# Nanobody substitutions against a bacterial Mrr domain protein

Our target is a bacterial restriction endonuclease type IV Mrr domain-containing protein, possibly a single domain of it.

Target sequence: MRSSQEIKLHDTIIATLKNLYTNRGAVSVATINDKIPPAFDGVGVDLIIKSQFKMIFKVETESTVTEGSAIHWKQISEKAGLFYLLVPEPLKTEASAIIKQLAIPKIIVSTYRIVDNKLRFGNLP

Starting nanobody, numbered sequentially along the chain: EVQLVESGGGLVQPGGSLRLSCAASGFTFSNHQMSWVRQAPGKGLEWVADIFADGSFTYYVDSVKGRFTISRDNAKKSLYLQMNSLRAEDTAVYYCARWVFDERDFELTLHRGQGTLVTVSS

In silico complex, binder last:
């Protein structure tokens, strides 16, 4: 269960990524609302960016890097072409271990961390 | 040039109220998520409240929930923080802030004004 601070961080990351990809050009940007394609069949994702390639993003926070969440990662990865999982940098090793244990294919792990009042991202497309 | 100018700070007794304002200029205010952050003496910056560009969602740090309200007026290019039931631990310099993404480093960086001092003391 996410704390209020985790919810704020989660939603700030999503808004930042949406703005980033929207500002890079005239490509279509979709939210995770009612326009999510059927290929994800009730599995919640955080951001869908539509261009020549469909990029799917799921943002985890400190309390949600778990095997329980990874069931959803696997469902997304089996259907998505490009799937980016964002995790807190200190939990990257934990997330990678879960991915390996569950044999989740085609998942790209990206990171974020707070450094001196900055939100720094790693391995973004 | 981009400017964020805070006002409305001052000395107030515990349990009192203040309303902070931030006048924004030099950028398209209605396109930006905005924040209030604060810095207590001897401490780092703390995010206090956030509001989306269209005002659709607001977020608060737990210590201020139910007491503080963030709002914006995109027509006036203004950001507000209504602070009620103030406590001594709310004493800080409060900054209006715009988040800017630097694609070179993939960093979301806080760009803030000069701040307005809020002192909560008997």
């Amino acid at each position: 269960m996410r704390s209020s601070q985790e919810i704020k961080l989660h939603d700030t990351i999503i808004a930042t990524l949406k703005n980033l990809y929207t500002n890079r050009g005239a490509v279509s940007v979709a939210t995770i609302n009612d326009k999510i394609p059927p290929a994800f069949d009730g599995v919640g994702v955080d951001l869908i960016i539509k261009s020549q390639f469909k990029m799917i993003f799921k943002v985890e926070t400190e309390s949600t890097v778990t095997e329980g969440s990874a069931i959803h990662w696997k469902q997304i990865s089996e259907k998505a072409g490009l799937f980016y999982l964002l995790v807190p940098e200190p939990l990257k090793t934990e997330a990678s271990a879960i991915i390996k244990q569950l044999a989740i294919p085609k998942i790209i792990v990206s990171t974020y961390r707070i450094v001196d009042n900055k939100l720094r991202f790693g391995n973004l497309p | 040039e981009v400017q964020l100018v805070e006002s409305g700070g001052g000395l107030v007794q515990p349990g009192g109220s203040l309303r902070l304002s931030c006048a924004a200029s030099g950028f398209t205010f209605s396109n930006h998520q905005m924040s209030w952050v604060r810095q207590a003496p001897g401490k780092g910056l703390e995010w206090v409240a956030d509001i989306f560009a269209d005002g659709s969602f607001t977020y608060y740090v737990d210590s201020v929930k139910g007491r503080f309200t963030i709002s914006r007026d995109n027509a006036k290019k203004s950001l507000y923080l209504q602070m009620n039931s103030l406590r001594a631990e709310d004493t800080a310099v409060y900054y209006c802030a715009r988040w800017v993404f630097d694609e070179r480093d993939f960093e979301l960086t806080l760009h803030r004004g000069q701040g307005t001092l809020v002192t909560v003391s008997s």

Every structure and every effect on binding here is a computed prediction rather than a measurement.

## The end of CDR3

Our first candidate carries L110->T in the binder's CDR3, and the modelled interface deteriorates. L110 only grazes target N117, yet with the smaller, more polar threonine the nanobody cannot be placed reliably. So faint a contact does not explain the loss. The starting design remains the parent sequence, the best so far, on which each candidate is built and against which it is judged.

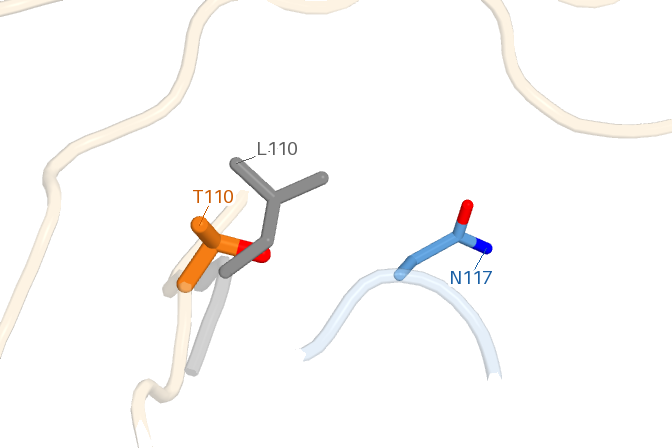
L110->T near target N117, overlaid on the parent's pose, with the old side chain gray, the new one orange and target residues blue. Throughout, dashed lines are the polar contacts of just the one model drawn; the description keeps to bonds found in a majority of the models.

## CDR2 and CDR3 along the target helix

With F52->M + Y59->Q, both in CDR2, the modelled interface deteriorates. In the parent, F52 rests on target A15, while Y59 lies against target K8 and D11 and hydrogen-bonds to the latter. The candidate's position is uncertain. Flexible chains may cover this helix less well than flat rings, but we cannot separate the two substitutions.

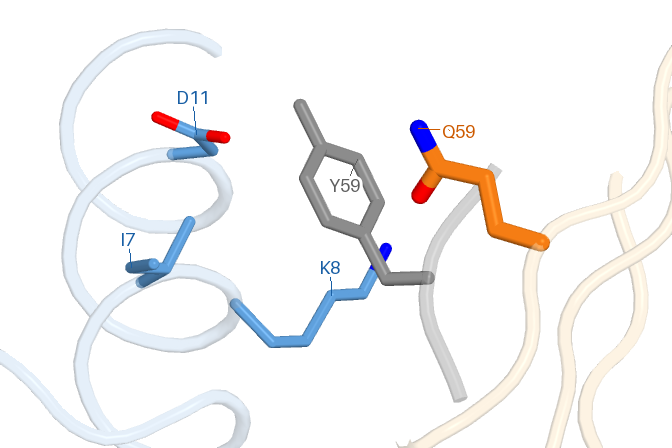
Y59->Q with target I7, K8 and D11.

Now take F101->V + L108->I in CDR3: the modelled interface deteriorates. F101 bridges target T16 and L20 on the helix and F121 on a strand. L108 touches target T16 and L119 and pairs with the L119 backbone. Both replacements are hydrophobic, yet no dependable arrangement emerges, suggesting that size or branching matters in at least one place.

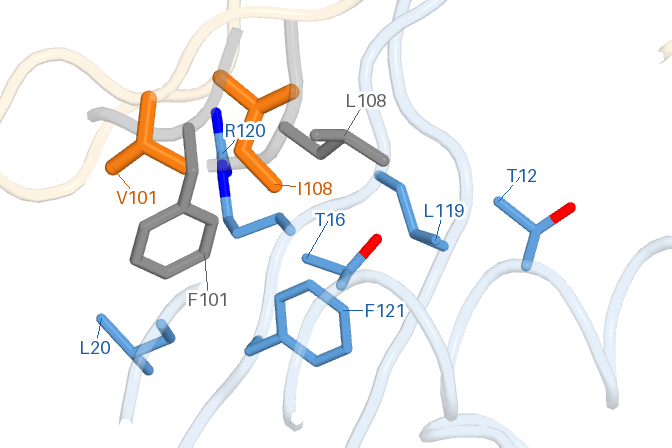
F101->V + L108->I on the parent's pose, with target T12, T16, L20, L119, R120 and F121.

What about F101->M alone? The modelled interface deteriorates, leaving no trustworthy view of the methionine's contacts. We can infer that the patch formed by target T16, L20 and F121 prefers a broad, rigid ring to a flexible hydrophobic chain.

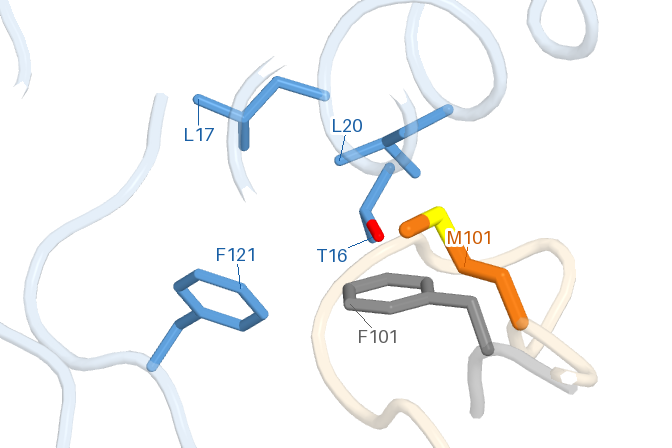
F101->M on the parent's pose, with target T16, L17, L20 and F121.

Combining F52->Y in CDR2 with L110->V in CDR3 makes the modelled interface deteriorate. One adds a hydroxyl to the ring on target A15, and the other shortens the side chain beside target N117. The new contacts are unresolved, and either substitution could be responsible.

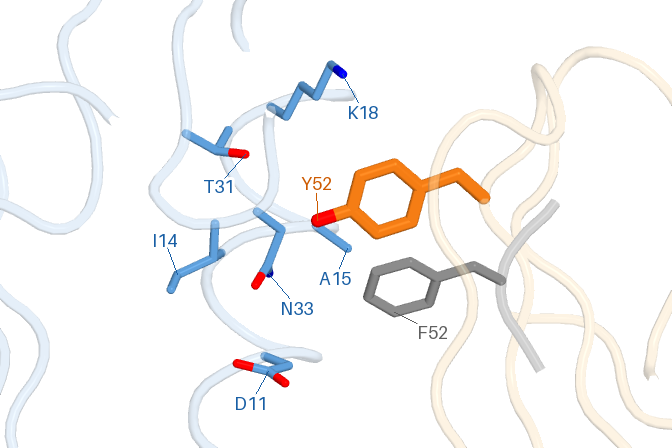
F52->Y with target D11, I14, A15, K18, T31 and N33.

For F52->Y + L108->D, the modelled interface deteriorates, and the nanobody has no clear placement. Aspartate brings a charge to where leucine meets target T16 and L119, and burying it would probably be costly. However, the change over target A15 is present too, so that remains an inference.

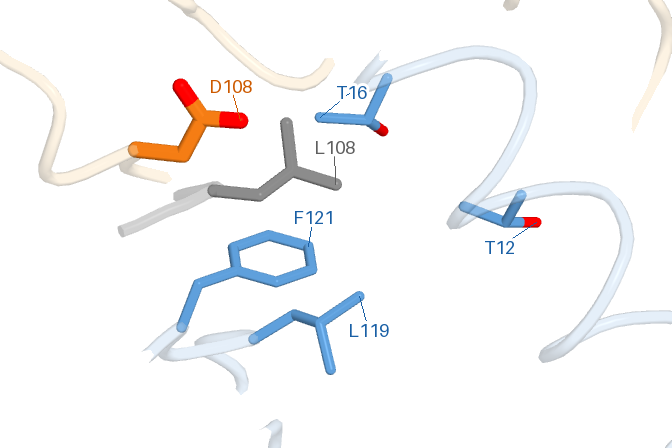
L108->D on the parent's pose, with target T12, T16, L119 and F121.

## CDR3 along the target strand

Under F106->G + T109->Q, the modelled interface deteriorates. F106 makes a backbone hydrogen bond with target F121 and lays its ring against target F121 and L124, while T109 leans on target K118. The candidate's geometry is unsettled. Glycine removes the ring and may loosen the backbone pairing, although the glutamine could also contribute.

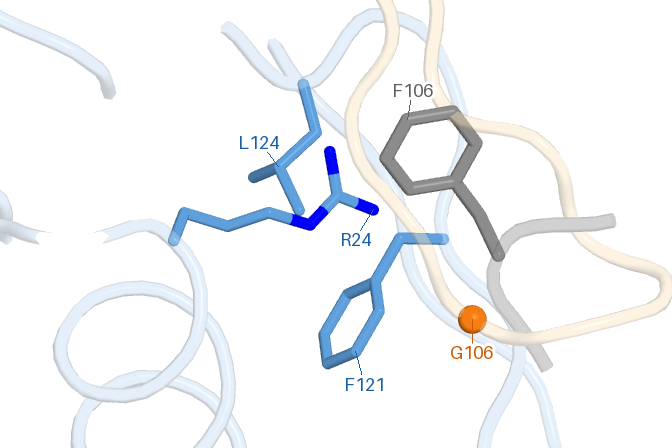
F106->G with target R24, F121 and L124.

Next comes F106->M + L108->Y, and the modelled interface deteriorates. We give up a ring beside target F121 and L124 and add a bulky one near target T16 and L119. Lost packing and crowding are both plausible, and without a reliable structure we cannot choose between them.

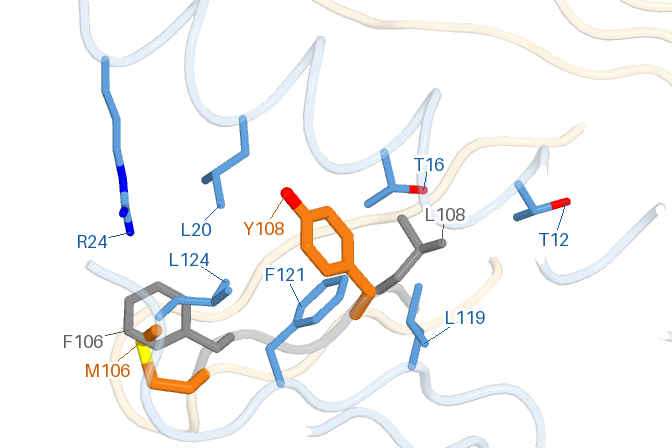
F106->M + L108->Y with target T12, T16, L20, R24, L119, F121 and L124.

With F106->Y, the modelled interface improves. Tyrosine keeps the packing against target F121 and L124, along with the backbone pairing. It also gains hydrogen bonds to target R24 and the backbone of target P125. The hydroxyl is the only chemical difference, so the likely benefit is that it reaches polar partners at the rim of a hydrophobic patch. This candidate becomes the parent sequence.

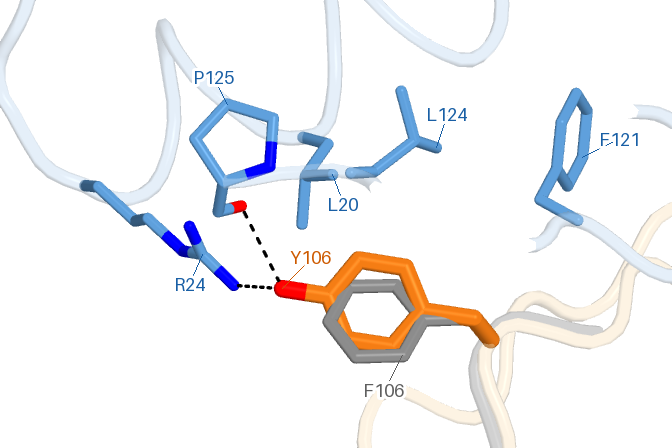
F106->Y with target L20, R24, F121, L124 and P125.

## CDR2 beside target K8

Back in CDR2, D50->F + Y59->Q makes the modelled interface deteriorate sharply. Both original residues touch target K8, and Y59 also hydrogen-bonds to target D11. No credible placement survives. Removing a negative charge and the tyrosine ring from around that lysine may cost both attraction and packing.

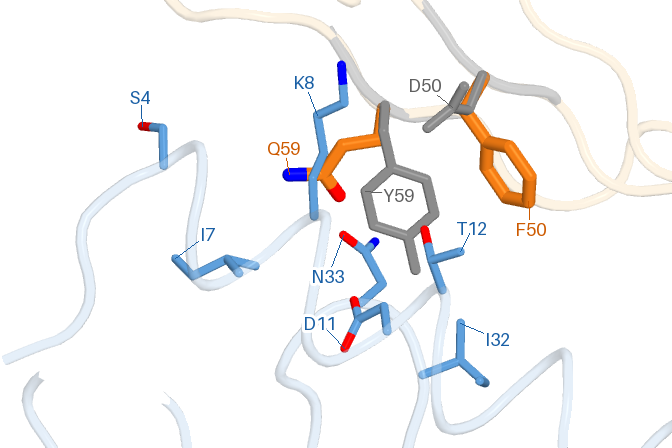
D50->F + Y59->Q on the parent's pose, with target S4, I7, K8, D11, T12, I32 and N33.

## Around target L20, R24 and N33

Consider F57->A + E103->A, in CDR2 and CDR3 respectively: the modelled interface improves. F57 rests on target N33 in the parent, whereas A57 has no consistent partner. E103 touches target L20 and forms a salt bridge with target R24, whereas A103 only brushes them.

Those losses do not explain a gain. Meanwhile, though, binder Y106 picks up contact with target L20, so trimming position 103 may let the ring settle. Neither alanine can take the credit alone, and both enter the parent sequence.

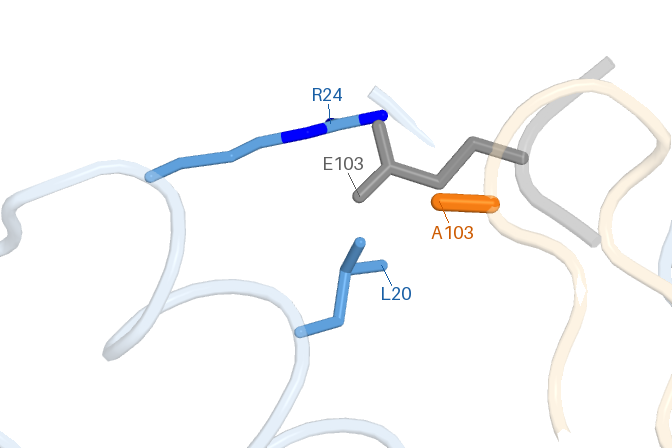
E103->A with target L20 and R24.

When the substitution is Y106->V, the modelled interface deteriorates. Valine still touches target F121 but loses the backbone bond to it, the packing against target L20 and L124, and the hydrogen bonds to target R24 and P125. Binder F101 also loses contact with target F121, which suggests that the tyrosine helps organize the surrounding loop. We keep Y106.

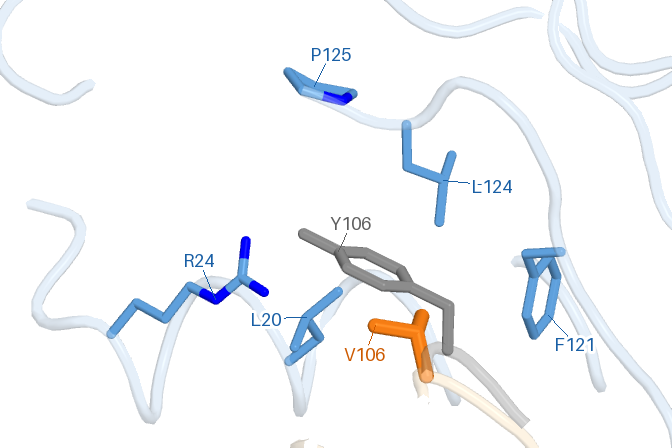
Y106->V with target L20, R24, F121, L124 and P125.

## CDR3 beside target N117 and K118

Further along the loop we have T109->S + L110->M, and the modelled interface improves. T109 leans on target K118, while serine only skims target N117 and K118. In the current parent, the L110 backbone hydrogen-bonds to target N117, but methionine makes just a glancing contact. The contacts therefore do not account for the result. Both substitutions pass into the parent sequence, their separate effects unknown.

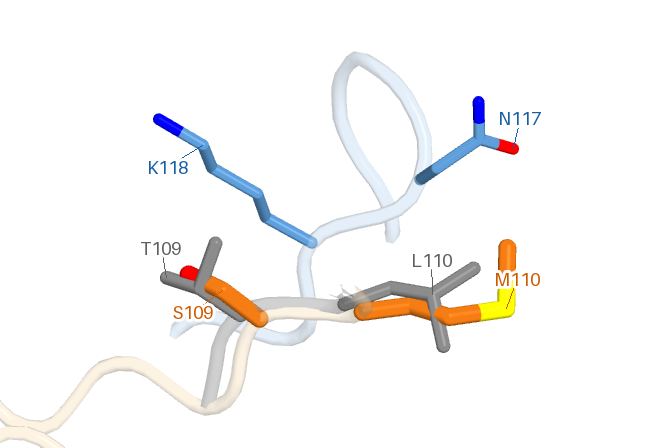
T109->S + L110->M with target N117 and K118.

## The charged site and the aromatic cluster

With D50->E + Y59->L, the modelled interface deteriorates markedly. In this parent, D50 forms a salt bridge with target K8, and Y59 covers target I7, K8 and D11, hydrogen-bonding to the last. The candidate cannot be positioned with confidence. Glutamate keeps the charge but may reach too far, while leucine offers neither ring nor hydroxyl.

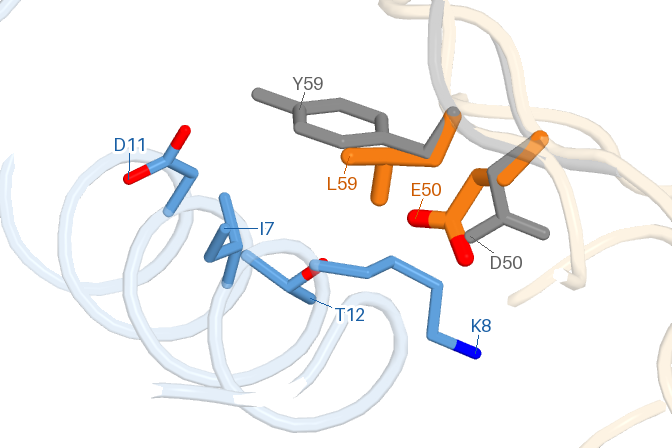
D50->E + Y59->L on the parent's pose, with target I7, K8, D11 and T12.

The single substitution F101->S makes the modelled interface deteriorate severely, with no dependable structure to inspect. A small polar side chain presumably cannot fill the space among target T16, L20 and F121, consistent with the preference for a ring that methionine suggests.

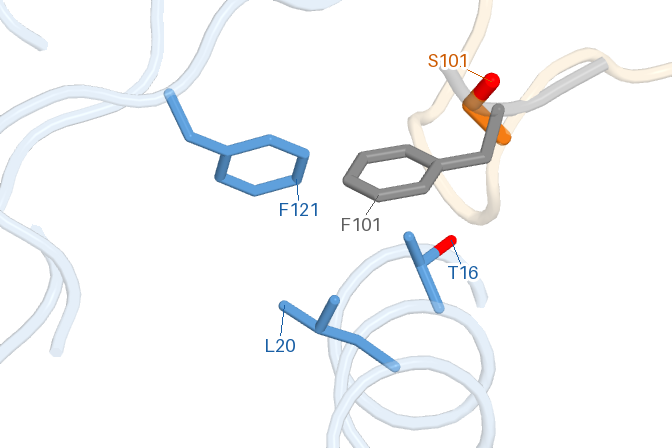
F101->S on the parent's pose, with target T16, L20 and F121.

How does D50->E + Y106->S fare? The modelled interface deteriorates steeply, and the new contacts are undetermined. Serine has a hydroxyl, but probably cannot carry it to target R24 and P125 or replace the ring's packing. The longer acid may also disturb the salt bridge to target K8.

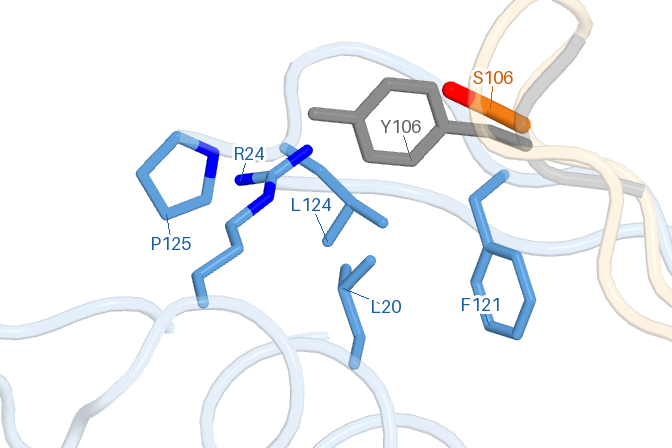
Y106->S with target L20, R24, F121, L124 and P125.

For D50->W + F101->L, the modelled interface deteriorates greatly. Tryptophan replaces the charged partner of target K8 with neutral bulk, and leucine offers less surface to target T16, L20 and F121. Either could explain why the nanobody finds no convincing position.

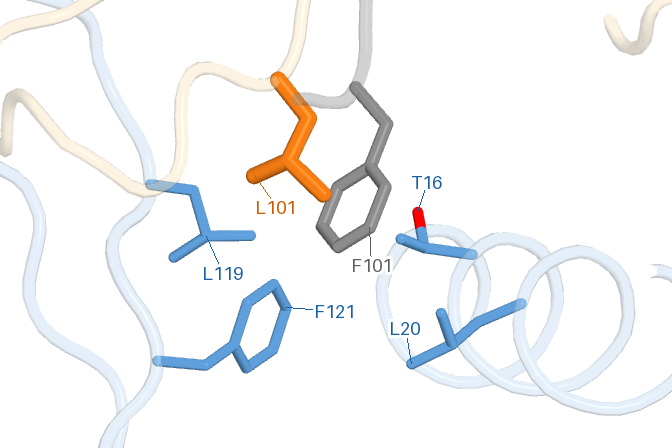
F101->L on the parent's pose, with target T16, L20, L119 and F121.

Given Y106->V + M110->T, the modelled interface deteriorates sharply, and its geometry becomes uncertain. Valine alone already sacrifices most of the tyrosine's contacts around target F121. Threonine, also unfavorable in our first candidate, may add to the damage, although the light touch of M110 on target N117 does not show how.

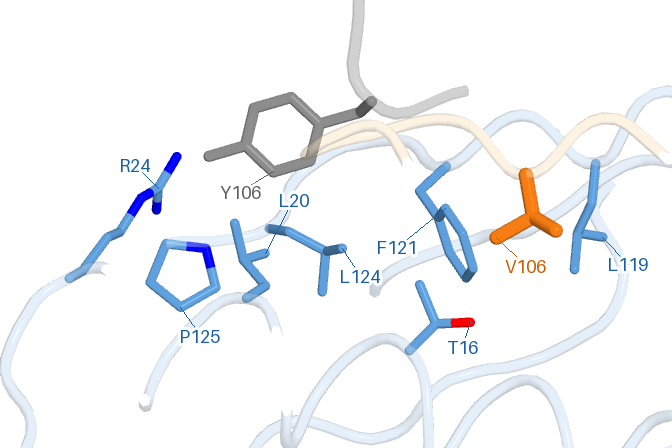
Y106->V on the parent's pose, with target T16, L20, R24, L119, F121, L124 and P125.

## The whole interface

The highest-ranked design in the series carries F57->A + E103->A + F106->Y + T109->S + L110->M. Its interface is confidently predicted and ranks far above that of the starting design.

Final sequence: EVQLVESGGGLVQPGGSLRLSCAASGFTFSNHQMSWVRQAPGKGLEWVADIFADGSATYYVDSVKGRFTISRDNAKKSLYLQMNSLRAEDTAVYYCARWVFDARDYELSMHRGQGTLVTVSS

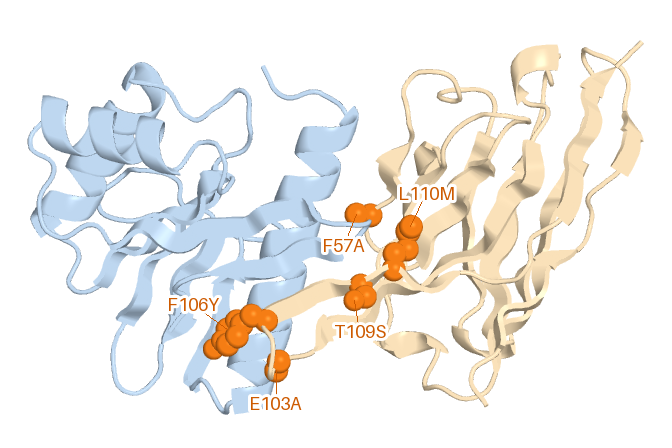
The final complex, with the target pale blue, the binder pale orange and side chains that differ from the start as orange spheres.

So what does this target want? In the binder's CDR3, the predictions favor phenylalanine at 101, spanning helix and strand, and tyrosine at 106, combining hydrophobic packing with hydrogen bonds. Single substitutions support both choices. They also favor keeping leucine at 108 against target L119 and, in CDR2, a short acid at 50 for target K8, phenylalanine at 52 over target A15 and tyrosine at 59 for target D11, although that evidence comes from paired substitutions.

Binder E107 forms salt bridges with target K118 and R120, and binder Q33, W47, D62 and K65 contact the helix, but none of these is varied. Small side chains are accommodated at binder positions 57, 103 and 109, as is methionine at 110.

The predictions argue against removing the binder's rings at 101 and 106 or placing threonine at 110. Less directly, they discourage disturbing its charge at 50 or its packing at 52, 59 and 108.